The target is a globin from Spongiibacter.

Target sequence: MQSPYEMLGEAGIRHLVDRFYQYMDSEARYAEIRAMHAQDLGPVREYFSQYLISWMGGPPVYMESRGSMCITAAHKPLGIQPRHSQQWLDCFADALSDRDDAEQLKQMLMPPLAAITRMLEAKTAKA

The starting design is a 78-residue minibinder: MRVEEIFEEAKRIVKKHAGDNAIPQLSEAAIKEIKEFLSKLSLEELEKLFDYTSDNLTYEMAFFLEILRQEVERRRRQ

Predicted complex (target, then binder):
């Protein structure tokens, strides 16, 4: 059994994150979620890389850096709606599509990422 | 029971059903065992578990998290 981290490696994950934000910056269909990010993507690119490394079964670099795997506080002010989640998931799928193993990685990663987006919608919803 | 202990038992259930499967999809038997496990918890325990699972999430627990989210929502509506 091979974890997503074993398949991608740290370098592969960081490249995936770079591609993800390149699509978010360049594609009009992602303009709404892009606007929810700071102008400088440097910090979020690093935090998201660390999160994915840890989440995919790699070293616990996000926990060591942030004190927990919690991402809710960073998203609480945003009020994540289903349309934001769909844009985000589509953007992640675009980043995966550049790879020869894209179909396998989408099957492995897109459903659990969708579960995270539903968790954030639930935890950031307005009363 | 402490939420950390509840979470460790949840991980054991997920791992028991994972076998050699790297994909986090859960079998029908796994879903049934997870729902039975959650049915024994109070809403307070479920809410603490939802927060704790979210704060300690790895990819293999994502489907458990979704089942848990649905159960919390269902119980809140009762």
């Amino acid at each position: 059994m091979q974890s997503p981290y074993e398949m991608l490696g740290e370098a592969g994950i960081r490249h995936l994150v770079d591609r993800f934000y390149q699509y978010m910056d360049s594609e009009a269909r992602y303009a709404e979620i892009r606007a929810m990010h700071a102008q400088d993507l440097g910090p979020v690119r690093e935090y998201f890389s660390q999160y994915l490394i840890s989440w995919m079964g790699g070293p616990p670099v996000y926990m060591e850096s942030r004190g927990s795997m919690c991402i809710t506080a960073a998203h609480k002010p945003l009020g994540i709606q289903p349309r934001h989640s769909q844009q985000w998931l589509d953007c992640f799928a675009d980043a995966l599509s550049d790879r020869d193993d894209a179909e396998q990685l989408k099957q492995m990663l897109m459903p659990p990422l969708a579960a995270i987006t539903r968790m954030l919608e639930a935890k950031t919803a307005k009363a | 029971m402490r939420v950390e202990e509840i979470f460790e038992e949840a991980k054991r259930i997920v791992k028991k059903h994972a076998g050699d499967n790297a994909i986090p999809q859960l079998s029908e038997a796994a879903i049934k065992e997870i729902k039975e496990f959650l049915s024994k918890l109070s809403l307070e325990e479920l809410e603490k578990l939802f927060d704790y699972t979210s704060d300690n999430l790895t990819y293999e627990m994502a489907f458990f998290l979704e089942i848990l989210r649905q159960e919390v929502e269902r119980r809140r509506r009762q």

The site is mostly helical and hydrophobic, taking in target W55, P111, P112, I116 and M119, along with the positively charged R118 and K123 and a loop at S68–C70. All structures and outcomes here are computed predictions, untested by experiment. Each candidate is made from the best design so far, called the parent sequence, and compared with it. Residues belong to the binder unless identified as the target's.

The first candidate, D51->R, replaces a helix 3 aspartate that forms a salt bridge with target K123. The predicted effect on binding is neutral, and the parent sequence stays. R51 finds no lasting partner, so the bridge seems dispensable, although new hydrogen bonds to the target's loop may compensate.

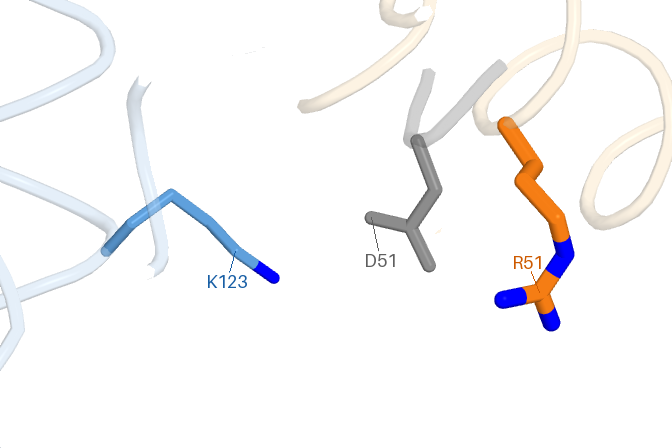
D51->R beside target K123, with the old side chain gray, the new one orange and the target's residues blue. Only one of the repeated predictions is pictured each time, with dashes for its possible hydrogen bonds; only those that persist from model to model count as bonds in the text.

Next come I23->P, at a loop residue grazing target Q107 and M108, and E66->D, at a helix 4 residue salt-bridged to target R118. Modelled in complex, this variant is seemingly a far stronger binder, and it becomes the parent sequence. P23 makes no steady contact, while D66 keeps the bridge and meets target A115. Y59 gains a hydrogen bond to the backbone of target M108. A stiffer loop or a shorter acid may improve the fit, but their contributions cannot be separated.

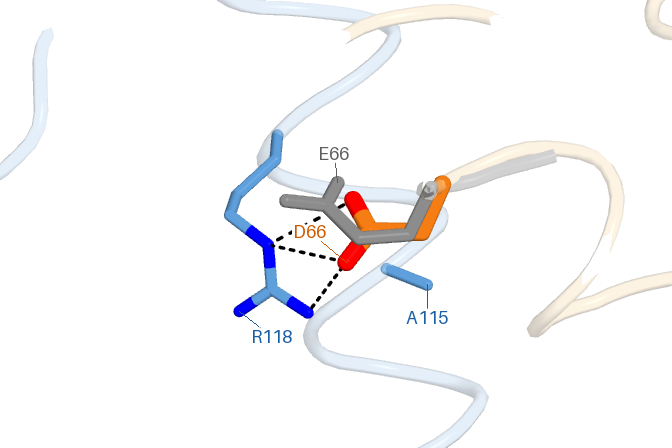
E66->D with target A115 and R118.

F50->W enlarges a helix 3 ring lying against target M119 and K123. Predicted binding moves in neither direction, and the change is dropped. Tryptophan keeps both contacts and adds target A122, suggesting that phenylalanine already covers enough of this patch.

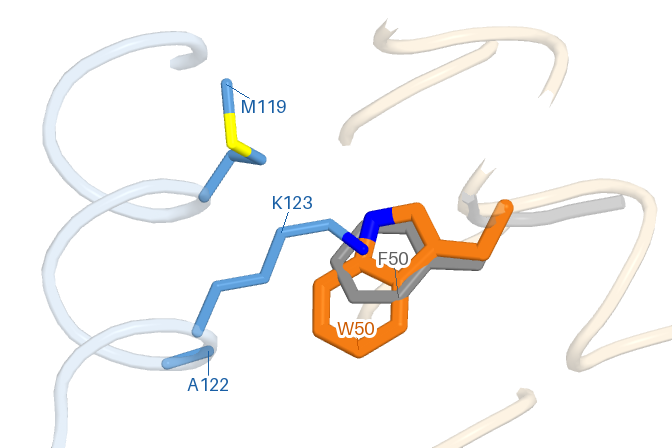
F50->W with target M119, A122 and K123.

T58->R alters a loop residue that only brushes target W55. The computed effect is neutral, so threonine stays. R58 hydrogen-bonds to the backbone of target S54, a gain perhaps offset by the cost of ordering a long, flexible side chain.

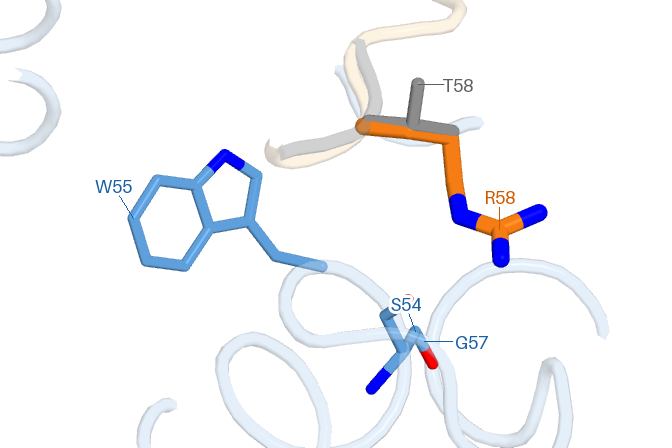
T58->R with target S54, W55 and G57.

L57->Y replaces the neighboring loop leucine, which rests on target W55 and I116. The modelled variant appears to bind more weakly and is set aside. Tyrosine hydrogen-bonds to target W55 but leaves target I116, and Y59 loses its bond to target M108. A compact hydrophobic side chain probably fits this space better.

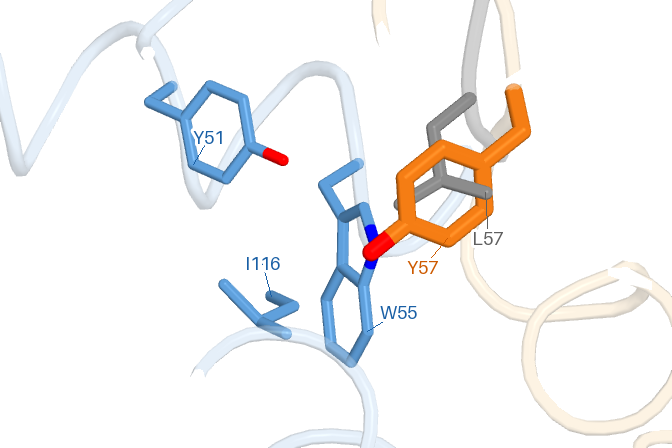
L57->Y with target Y51, W55 and I116.

D55->M changes a helix 3 residue whose backbone hydrogen-bonds to that of target M69. Predicted binding goes down, so aspartate remains. Methionine keeps the bond and reaches target C70, but S54 parts from target M119 and L57 from target W55. The added contact may come at the expense of neighboring packing.

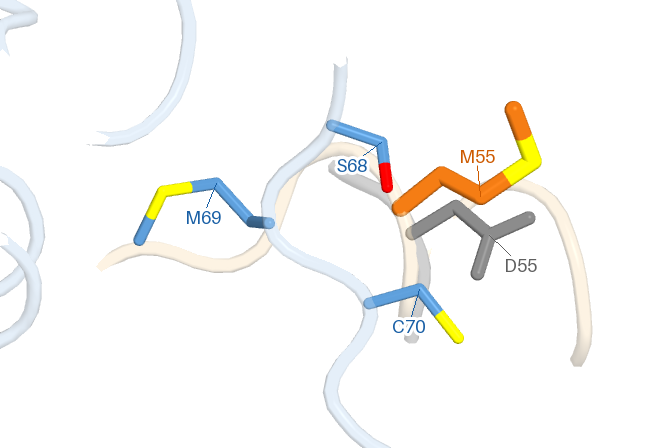
D55->M with target S68, M69 and C70.

S54->Q in helix 3 and L65->F in helix 4 enlarge two residues that both touch target M119. The predicted effect is strongly detrimental, and neither is kept. F65 still meets that methionine, but Q54 bonds to target C70 and T72 instead. F50 loses target M119 and K123, and D51 loses its salt bridge. Helix 3 may be displaced, though either change could be responsible.

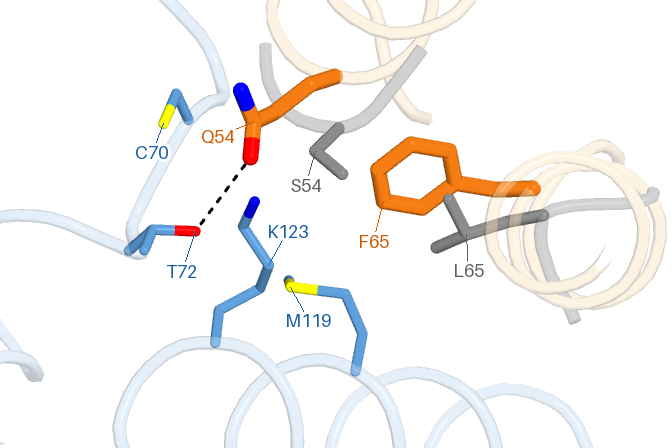
S54->Q and L65->F with target C70, T72, M119 and K123.

N21->G, at a loop position without a steady target contact, is paired with D66->E, at the acid touching target A115 and R118. In the model this variant looks like a weaker binder, and the parent sequence stands. G21 remains unengaged, while E66 keeps the salt bridge but leaves target A115. This fits a preference for the shorter acid, although glycine could also loosen the loop.

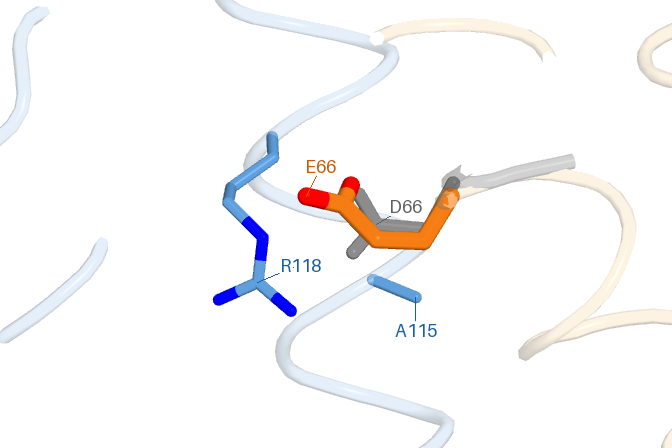
D66->E with target A115 and R118.

F50->Y adds a hydroxyl to the ring on target M119 and K123, while R69->F replaces a helix 4 arginine lying against target A122 and the like-charged target R118. Predicted binding falls sharply, and both are discarded. Y50 retains its partners, F69 keeps only target A122, and S54, L57 and Y59 each lose an interaction. Any relief of charge repulsion seems outweighed by this wider disturbance, which cannot be assigned to one change.

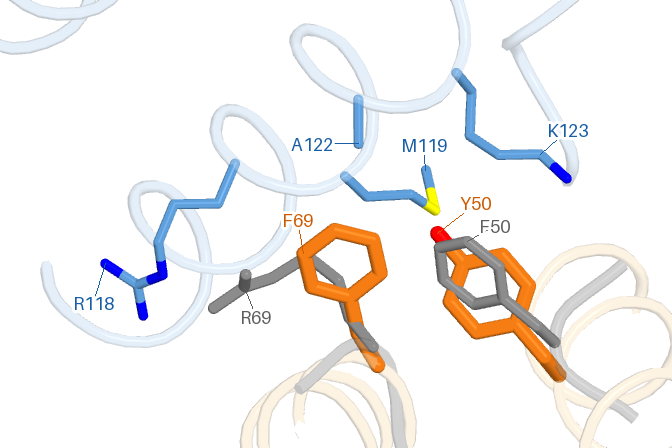
F50->Y and R69->F with target R118, M119, A122 and K123.

F63->L trims a helix 4 side chain that sits on target P111 and P112. The predicted effect is strongly favorable, giving a new parent sequence. L63 touches only target P111, and P24 gains contact with target M108. Removing the bulky ring plausibly lets the neighboring binder loop settle against the target.

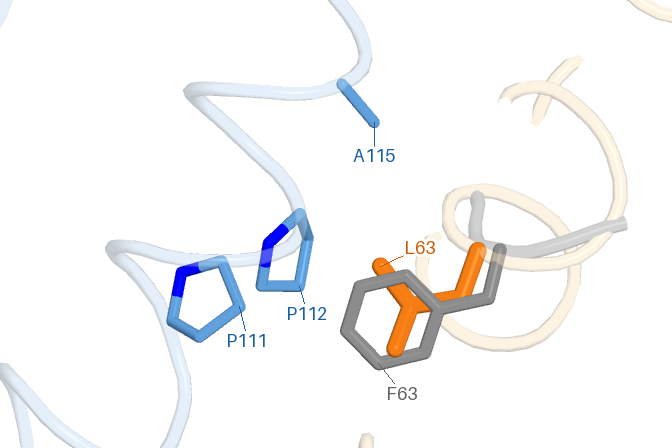
F63->L with target P111, P112 and A115.

The next candidate combines A10->G, in helix 1 with no steady target contact, and L63->F, at the leucine on target P111. The modelled complex suggests a much weaker binder, and neither change survives. G10 makes no contact, and F63 regains target P112, but P23 loses target M1 and Y59 its packing against target M108. The ring again seems a poor fit, though glycine may also destabilize helix 1.

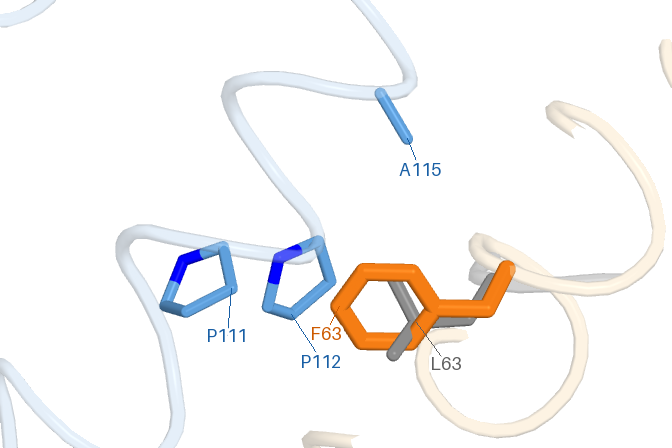
L63->F with target P111, P112 and A115.

F50->D puts an acid in place of the ring now touching target M119, A122 and K123. The predicted direction for binding is downward, so phenylalanine stays. D50 forms a salt bridge with target K123, but D51 loses its own and the ring's packing disappears. Hydrophobic coverage appears to matter more here than charge pairing.

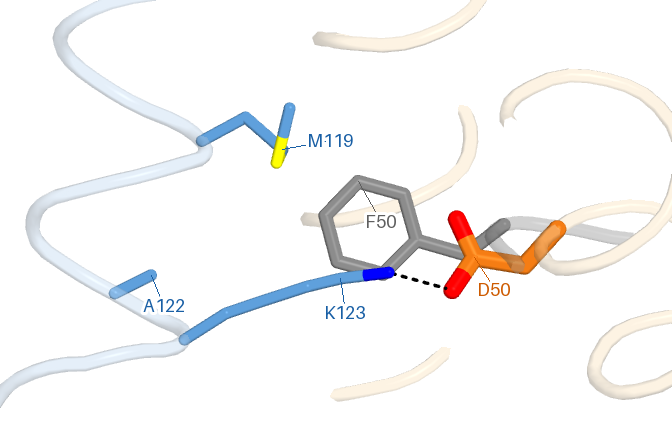
F50->D with target M119, A122 and K123.

A62->T modestly enlarges a helix 4 residue resting on target P112. The computed effect on binding is favorable, and this candidate becomes the parent sequence. T62 keeps that contact, adds packing against target W55 and I116, and hydrogen-bonds to the same tryptophan. Threonine probably suits the spot because it offers both a methyl group and a hydroxyl in little space.

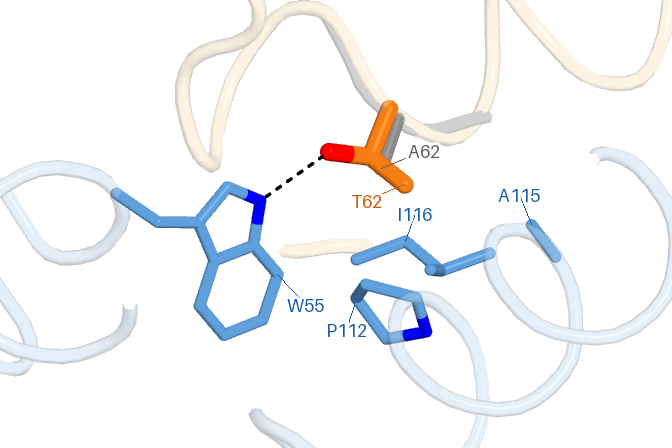
A62->T with target W55, P112, A115 and I116.

R69->N removes the positive charge from the residue against target R118 and A122. As modelled, the variant is seemingly no different as a binder, and arginine is retained. N69 hydrogen-bonds to the backbone of target R118. That bond and the reduced repulsion may roughly balance the lost packing.

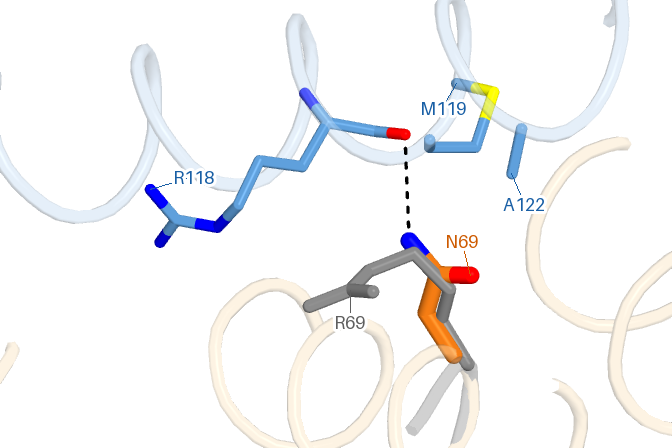
R69->N with target R118, M119 and A122.

L63->G removes a side chain that by now only skims target P111, P112 and A115. Predicted binding holds level, and leucine stays. G63 has no stable contact, T62 loses target I116, and S54 regains target M119. This suggests that leucine's earlier benefit came mainly from removing phenylalanine.

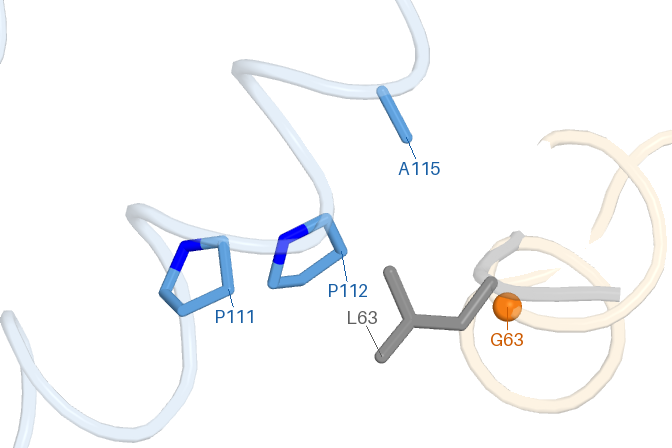
L63->G with target P111, P112 and A115.

P24->W replaces a loop proline nestled against target M108, P111 and P112. The expected effect on binding is neutral, leaving the parent sequence in place. Tryptophan keeps those partners and adds target M1 and Q107, while P23 loses target M1. The broader contact brings no clear benefit, and the contacts alone do not explain why.

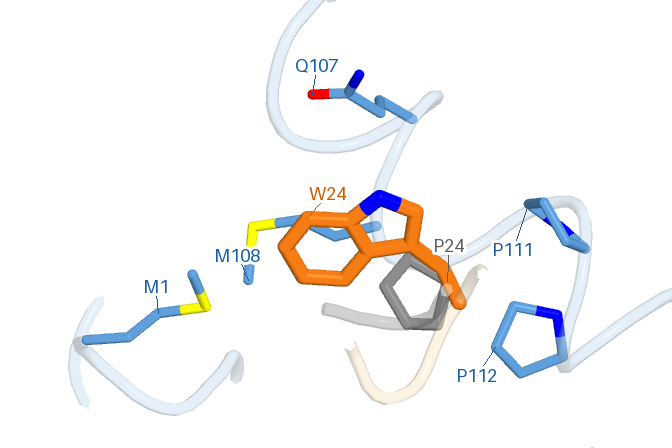
P24->W with target M1, Q107, M108, P111 and P112.

The best design overall carries I23->P, A62->T, F63->L and E66->D, and is predicted to bind far better than the starting design, with a confidently modelled interface.

Final sequence: MRVEEIFEEAKRIVKKHAGDNAPPQLSEAAIKEIKEFLSKLSLEELEKLFDYTSDNLTYEMTLFLDILRQEVERRRRQ

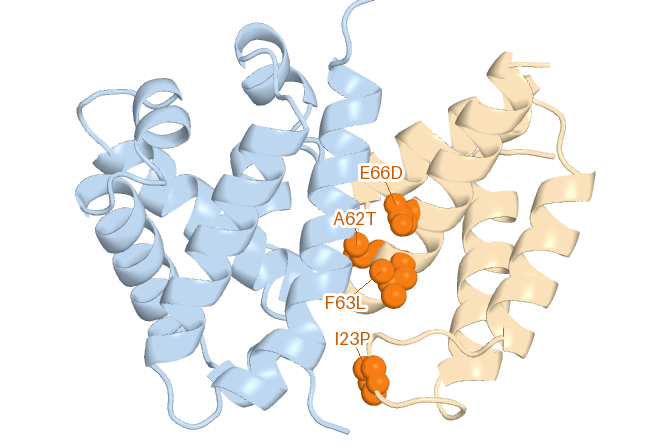
The final complex, with the target pale blue, the binder pale orange and the side chains that differ from the start as orange spheres.

For this target, the predictions favor close hydrophobic packing supported by a few well-placed polar groups. Around target W55, P112 and I116, that means a compact aliphatic residue at binder position 57 and threonine at 62. Y59, though never varied, spans the surface from target P4 and W55 to target M108 and P112. Target M119 is covered by L65 and an aromatic residue at 50, where phenylalanine and tryptophan serve about equally. Aspartate is favored over methionine at 55, beside the target's loop. The best designs also have aspartate at 66, facing target R118, and proline at 23, although neither was tested alone.

Positions 24, 51, 58 and 69 each tolerate a quite different side chain. The predictions argue against a bulky ring at 63, tyrosine at 57, an acid at 50, enlarging 54 and 65 together, and combining tyrosine at 50 with phenylalanine at 69. Above all, they disfavor gaining one local contact at the cost of the packing around it.